Q: The target is a Tyr recombinase domain-containing protein from an Acidobacteriota bacterium, possibly just one domain of it.

Its sequence is: MRIKYLKHNEIQRLLNVIDSRRDHLMLTLGYQLGLRAWEIISLQRRNFDLLPDKVICVVQRLKGSKETTDELLPDTSILVREYLAAMPVADEYLFKGNRLSSVPRTIKRNGHAYEVGAHLSYKAFWELFRKYCRIAGISTKQASPHSLKHSSAMAMLPYGIKMVQEHLGHVSGASSMVYLNVTDEELNAARHRAFAGAQ

The starting antibody Fv, with heavy (HC) and light (LC) chains each numbered sequentially, is: VH: QVQLQQSGAELARPGASVKLSCKASGYTSTDVLISWVKQRTGQGLEWIGENDHEYGVTYHNEKFRGKATLTADKSSSTAYVQLSSLTSEDSAVYFCARYDFEDETEYWGQGTLVTVSA VL: DVLMTQTPLSLPVSLGDQASISCRSSQSVRLSPDITLLEWYLQKPGQSPKLLIYKMSNRASGVPDRFSGSGSGTDFTLKISRVEAEDLGVYYCFQDYYHPYTFGGGTKLEIK

Structure prediction before any mutation:
Amino acid sequence: MRIKYLKHNEIQRLLNVIDSRRDHLMLTLGYQLGLRAWEIISLQRRNFDLLPDKVICVVQRLKGSKETTDELLPDTSILVREYLAAMPVADEYLFKGNRLSSVPRTIKRNGHAYEVGAHLSYKAFWELFRKYCRIAGISTKQASPHSLKHSSAMAMLPYGIKMVQEHLGHVSGASSMVYLNVTDEELNAARHRAFAGAQ
Amino acid sequence: QVQLQQSGAELARPGASVKLSCKASGYTSTDVLISWVKQRTGQGLEWIGENDHEYGVTYHNEKFRGKATLTADKSSSTAYVQLSSLTSEDSAVYFCARYDFEDETEYWGQGTLVTVSA
Amino acid sequence: DVLMTQTPLSLPVSLGDQASISCRSSQSVRLSPDITLLEWYLQKPGQSPKLLIYKMSNRASGVPDRFSGSGSGTDFTLKISRVEAEDLGVYYCFQDYYHPYTFGGGTKLEIK
């Protein structure tokens, strides 16, 4: 079964309808870094290293994937710097809902540290994604929050499967093989291109 | 049809541990989020936490920190809650629930009664 | 934690009456102008809770149109236009905007 993903132009439509700085940055990072929904909502200040000329994002990945380290695109670096500068100094999570009156507490669960009551829930993220898809004219039967990671992988695929593997932090090449599925039509079209005598 | 089948009733002694299961069947969605809910006899509902089967990621309600541990086995479509260091306060019915984000439909297990007595 | 306060605790009715149940959250659960993460459940004796209303005003599949939900970011109302015997039980509001998710204390709808 083929994975569901959005083409680059569909991602641009999705990002263009977002009028919230928080939500725009959330989906931008998810797409550009190939992050899973849980990885996005768990992003904290300490994931970002603000160097004079660039921003580095370090993410502990889920599903047994290795940690990834990414130099952000120049425009994205500017967005992150501005976003972090506007956040209250005491806040660690980037993507928060309405603040509760108490200071959040950090807990550990399943080998991951979580800040209690401090970030958008997974359901909240899903509902935001659904909203923006509706506005952009993208069916959620075609796309889910998982599609950000898949769309990122598909954007990297022209540079080779090894590049996708490194981009997503996959330890096993088998994890990346889902992006290589082809239809009979695609296979036949490739045969015609490869073996046709007219070049 | 989606069904959530929970494990049978548990009778346990104080200080013991029990592991409850919730097996999902009849669906193909990859976006499966399982919640666990506690209800003591004659009392209201308390949310324990949630688990994403696909990613094995869990959020626990701080109230249940150290008491309840949520896990999942994706290959069997089964979610678990382990209750440790049982006391009489842990005697309750424990429900699992699944929300299908694509269809906006919610399914509940039948509940598992846990009784803690000396 | 977000405190969810329901009123009344008990609501005696006659069959055919209109019923109205209130829920107040201690914090706004409005995610955006058009999305409020507030749900209503009905639980009958010996049964699992059943989702009635999600995102404040949307009826879940199979829920009769006599049920309706409304509200603001902190004040919510469930209405039943004509109570039927199958509507009796305990109603809970629930917010899933903030971790931990929280239920209201419940409202028992019962016959006078």

A: All structures and binding effects discussed here are computed, not measured.

Q: In CDR-L1, LC Ser28 only grazes target Asn98. What does S28K do?

A: Predicted binding is unchanged. The lysine finds no lasting partner, which suggests that this position contributes little. The starting design remains the reference, the best so far against which each mutant is compared.

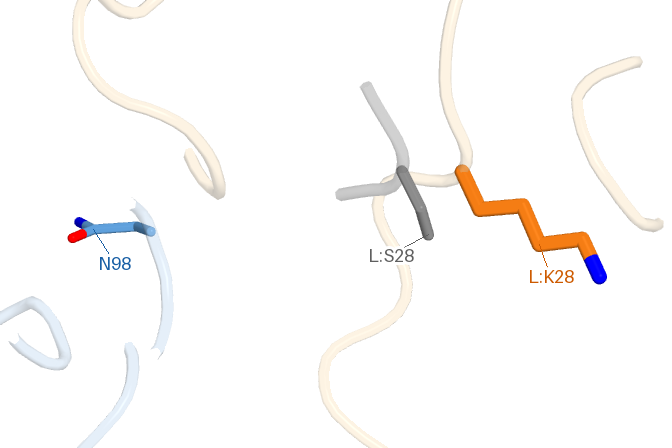
LC S28K near target Asn98, with the old side chain in gray, the new one in orange and target residues in blue. Each close-up shows one of several predicted models, with close polar atoms joined by dashes; the discussion ignores those that don't recur across predictions.

Q: In the same loop, LC Ser32 makes faint contact with target Lys131. How does S32D fare?

A: It is predicted to be beneficial, and this mutant becomes the reference. Asp32 packs against Lys131 and forms a salt bridge with it, while LC Ile35 gains contact with target Leu128. The likely reason is that a carboxylate complements the lysine's positive charge as a serine hydroxyl cannot.

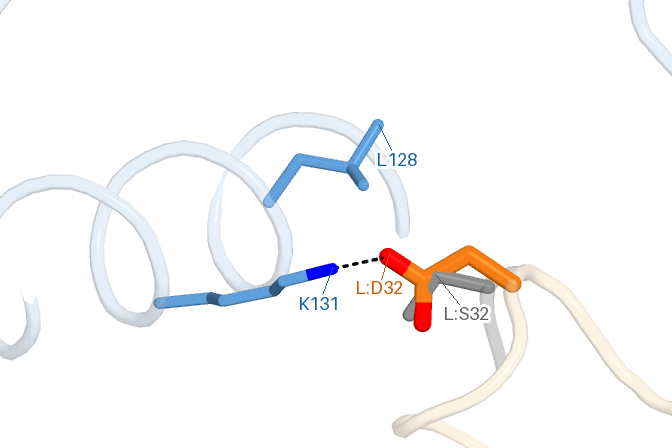
LC S32D with target Leu128 and Lys131.

Q: LC Asp34 also packs against target Lys131 and pairs with its charge. What about D34Y?

A: Predicted binding is reduced, so Asp34 stays. The tyrosine makes no stable contact with the target, and the loss of the salt bridge probably explains the decline. Asp32 apparently does not make its acidic neighbor redundant.

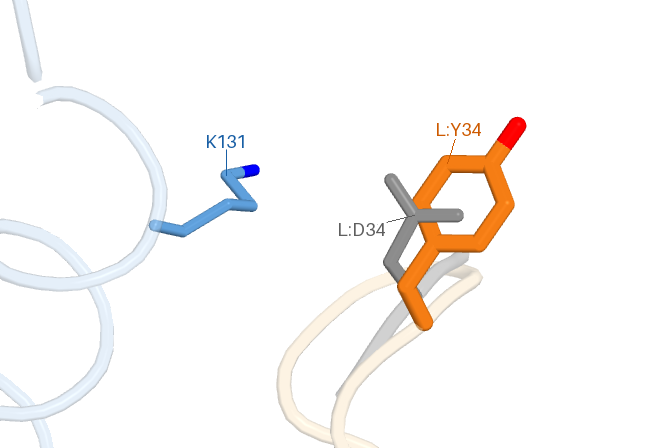
LC D34Y with target Lys131.

Q: In CDR-L3, LC Tyr97 lies against target Asn98 and hydrogen-bonds to it. What follows from Y97L?

A: The substitution is computed to be favorable and joins the reference. Leu97 itself only brushes target Asn98, Ser121 and Ala124. However, the LC Leu31 backbone now hydrogen-bonds to Asn98, and LC Tyr98 to the backbone of target Arg99. A smaller side chain may let the surrounding loops settle better, though leucine's own contacts do not explain the gain.

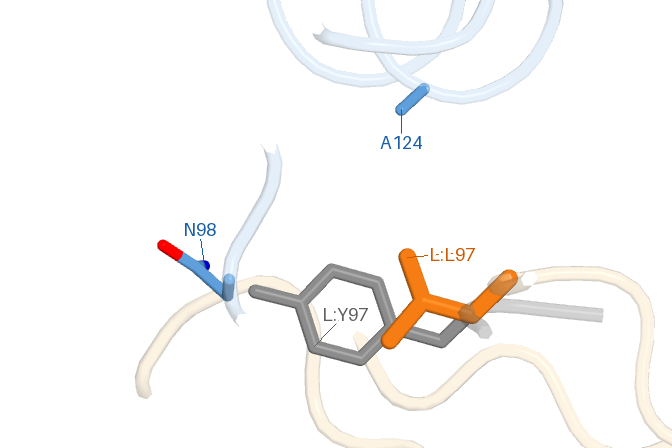
LC Y97L with target Asn98 and Ala124.

Q: Back at LC Asp32, with its salt bridge to target Lys131, what is the effect of D32P?

A: It is predicted to be strongly deleterious and is discarded. The pose moves, leaving proline in only glancing contact with target Arg22, Asp23 and Leu128. The salt bridge disappears, as do the hydrogen bonds that arrived with Leu97. Besides removing the charge, proline restricts the backbone and may distort CDR-L1.

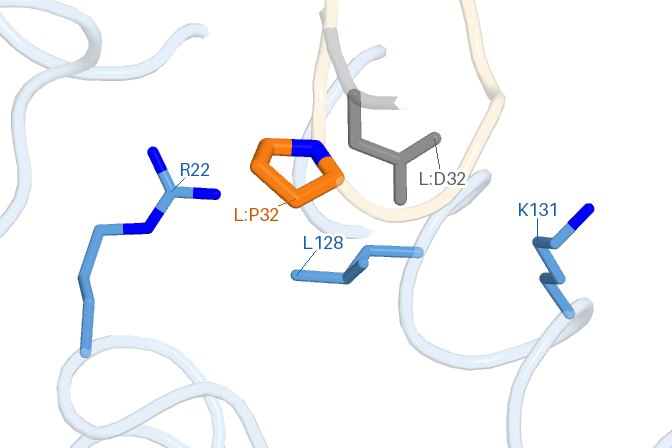
LC D32P with target Arg22, Leu128 and Lys131.

Q: In CDR-H2, HC Tyr55 packs against target Arg36, Trp38, Lys63 and His146, and hydrogen-bonds to His146. How does Y55H compare?

A: It is predicted to be neutral, and Tyr55 is retained. Histidine keeps the packing on Trp38 and Lys63 but gives up Arg36 and His146. A smaller aromatic ring seems sufficient, perhaps because the contacts it preserves matter most.

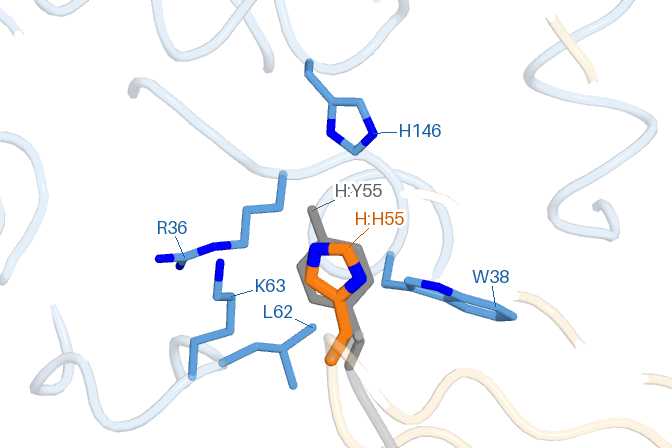
HC Y55H with target Arg36, Trp38, Leu62, Lys63 and His146.

Q: LC Tyr98, in CDR-L3, rests on target Arg99 and hydrogen-bonds to the backbone of Asn98 and Arg99. What happens with Y98R?

A: Predicted binding stays about the same, so the reference does too. Arginine loses those hydrogen bonds and packs against target Asn98 and Leu100 instead. Its long side chain may supply enough surface contact to stand in for the ring.

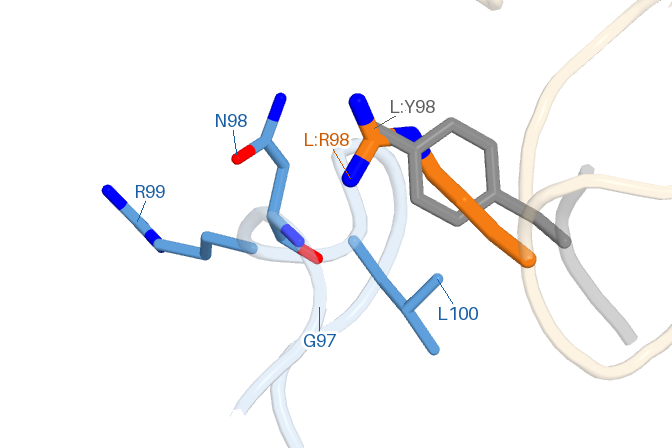
LC Y98R with target Gly97, Asn98, Arg99 and Leu100.

Q: In CDR-H3, HC Phe101 packs against target Tyr122, Lys123 and Trp126, and its backbone hydrogen-bonds to Arg130. What does F101L give?

A: The computed effect is neutral, and phenylalanine stays. The pose shifts and the Lys123 contact goes, but leucine preserves the Tyr122 and Trp126 packing and the bond to Arg130. This aromatic patch appears to accept a sizable aliphatic side chain as well as a ring.

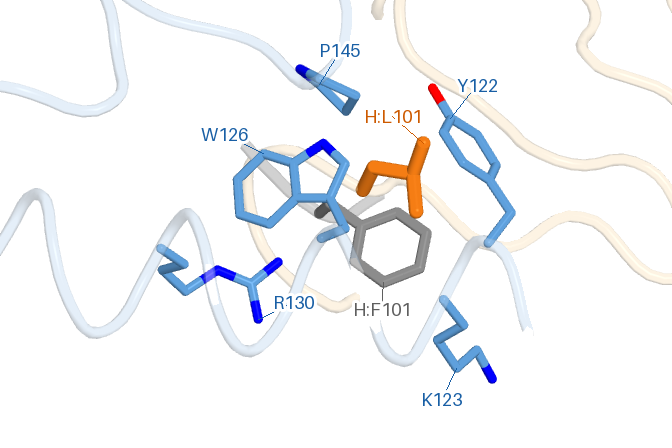
HC F101L with target Tyr122, Lys123, Trp126, Arg130 and Pro145.

Q: HC Thr30, in CDR-H1, touches target His146 and hydrogen-bonds to it through the backbone. And T30Y?

A: Predicted binding is unchanged, and the substitution is not adopted. Tyrosine has no persistent target contact, so the threonine's interaction with His146 is probably dispensable.

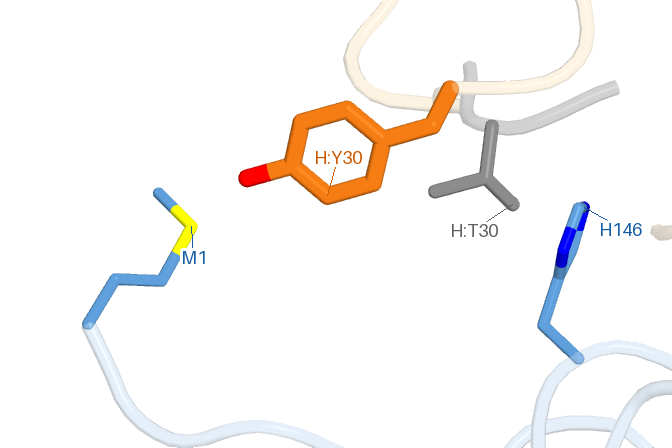
HC T30Y with target Met1 and His146.

Q: Returning to HC Phe101, on target Tyr122, Lys123 and Trp126, what about F101P?

A: This is computed to be unfavorable, so Phe101 remains. Proline holds on to Trp126 and the backbone bond to Arg130 but no longer reaches Tyr122 or Lys123. Since leucine can give up Lys123 without a predicted penalty, the likelier causes are the missing Tyr122 packing or a constrained CDR-H3 backbone.

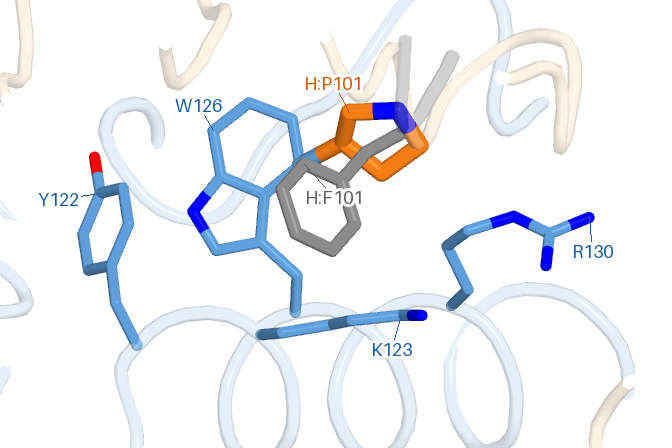
HC F101P with target Tyr122, Lys123, Trp126 and Arg130.

Q: HC Asp52, in CDR-H2, packs against target Trp38 and hydrogen-bonds to it. What does D52V do?

A: Predicted binding is improved, making this mutant the reference. The pose adjusts and valine packs against target Tyr122. HC Asp31 gains packing on Tyr122 and His146, and HC Glu54 on His146, while HC Tyr55 lets go of that histidine. A small nonpolar group plausibly suits these aromatic surroundings better than a carboxylate, which is costly to strip of water, although the rearrangement may also contribute.

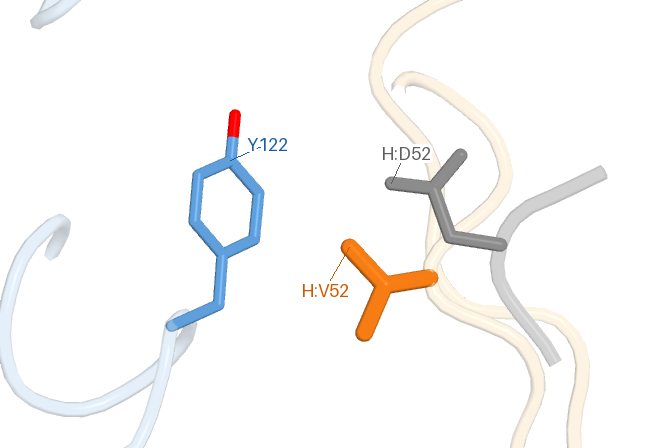
HC D52V with target Tyr122, the old binder laid onto the new pose.

Q: HC Asp31, in CDR-H1, now packs against and hydrogen-bonds to target Tyr122, Trp126 and His146. How does D31N turn out?

A: It is predicted to be deleterious, and Asp31 is kept. Asparagine retains a hydrogen bond to Tyr122 and packing on Trp126, but loses His146 altogether, along with the bond to Trp126. All of these target side chains can donate hydrogen bonds, so a charged acceptor probably serves them better than a similarly sized amide.

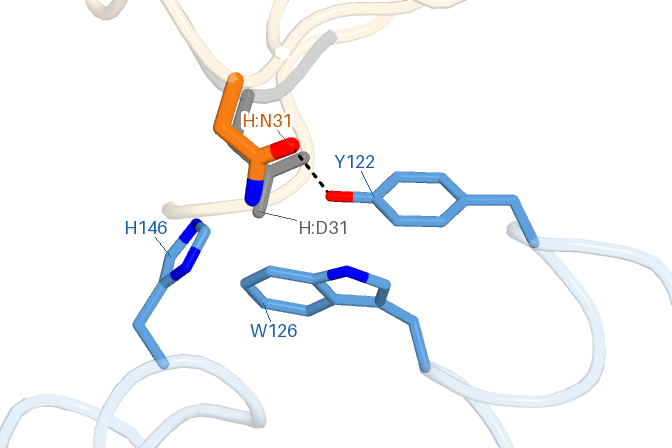
HC D31N with target Tyr122, Trp126 and His146.

Q: With HC Val52 in place, HC Phe101 still contacts target Tyr122, Lys123, Trp126 and Arg130. What does F101L do in this background?

A: Once again predicted binding is unchanged, and the reference keeps Phe101. Leucine reproduces the packing, this time including Lys123, as well as the backbone bond to Arg130. That supports the inference that hydrophobic bulk matters more here than aromaticity.

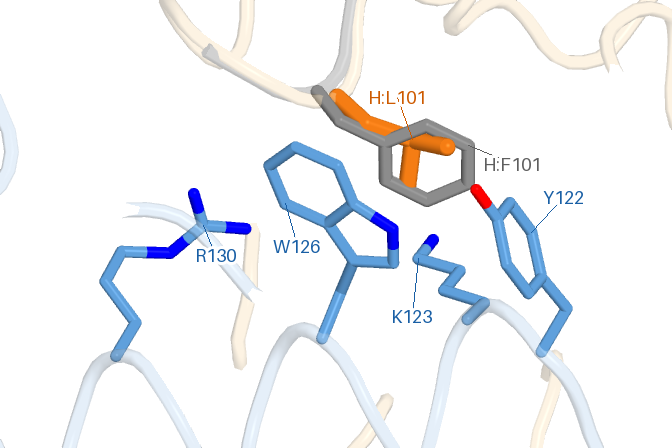
HC F101L with target Tyr122, Lys123, Trp126 and Arg130.

Q: In the current reference, LC Tyr98 packs against target Asn98 and Leu100. What is the result of Y98F?

A: The prediction is neutral, so tyrosine stays. Phenylalanine lies against target Asn98 and Arg99. As with arginine, the tyrosine hydroxyl appears unnecessary, and different large side chains can cover this target loop.

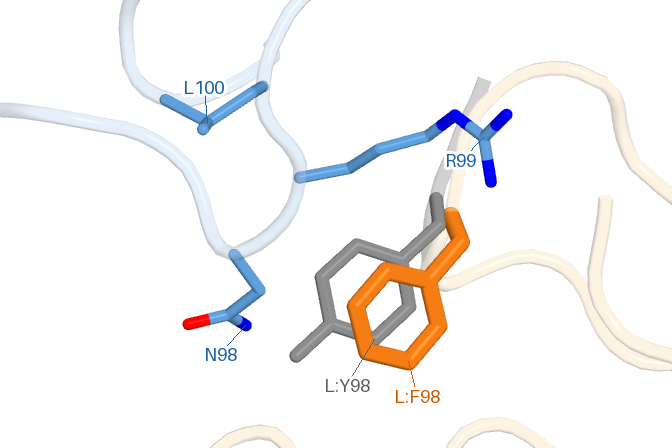
LC Y98F with target Asn98, Arg99 and Leu100.

Q: HC Val57, in CDR-H2, packs against target Trp38 and Ile107. What about V57I?

A: Predicted binding is essentially unaffected, and Val57 is retained. Isoleucine keeps Trp38 but not Ile107, while HC Tyr59 picks up target His119. The extra carbon seems to fit without adding useful packing.

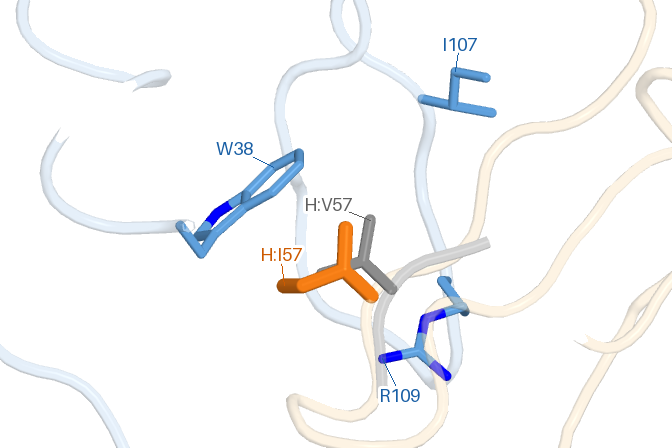
HC V57I with target Trp38, Ile107 and Arg109.

Q: Which design is best overall?

A: It is the one combining LC S32D, LC Y97L and HC D52V. Its predicted binding is greatly improved over the start, and its interface is modelled with confidence.

Its sequence is: VH: QVQLQQSGAELARPGASVKLSCKASGYTSTDVLISWVKQRTGQGLEWIGENVHEYGVTYHNEKFRGKATLTADKSSSTAYVQLSSLTSEDSAVYFCARYDFEDETEYWGQGTLVTVSA VL: DVLMTQTPLSLPVSLGDQASISCRSSQSVRLDPDITLLEWYLQKPGQSPKLLIYKMSNRASGVPDRFSGSGSGTDFTLKISRVEAEDLGVYYCFQDLYHPYTFGGGTKLEIK

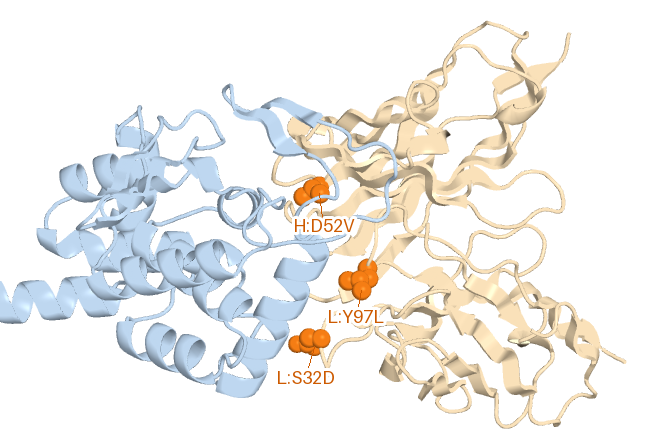
The whole final complex, with the target in pale blue, the binder in pale orange and the side chains that differ from the start as orange spheres.

Q: What does this target want from a binder?

A: The predictions favor acidic side chains at LC positions 32 and 34, facing target Lys131, and aspartate at HC position 31 to accept hydrogen bonds from target Tyr122, Trp126 and His146. They also favor nonpolar packing on that aromatic patch, with valine at HC position 52 and phenylalanine or leucine at HC position 101. At LC position 97, leucine is preferred to tyrosine, possibly for indirect reasons.

The final model also has salt bridges from HC Glu54 to target Lys63, HC Glu104 to Arg130, LC Lys55 to Glu127 and LC Asp96 to Lys123, though no mutant tests them. HC positions 55 and 57 cover target Trp38 and tolerate conservative changes, while LC positions 28 and 98 and HC position 30 appear permissive. The predictions argue against proline at LC position 32 or HC position 101, and against giving up the carboxylates of LC Asp32, LC Asp34 or HC Asp31.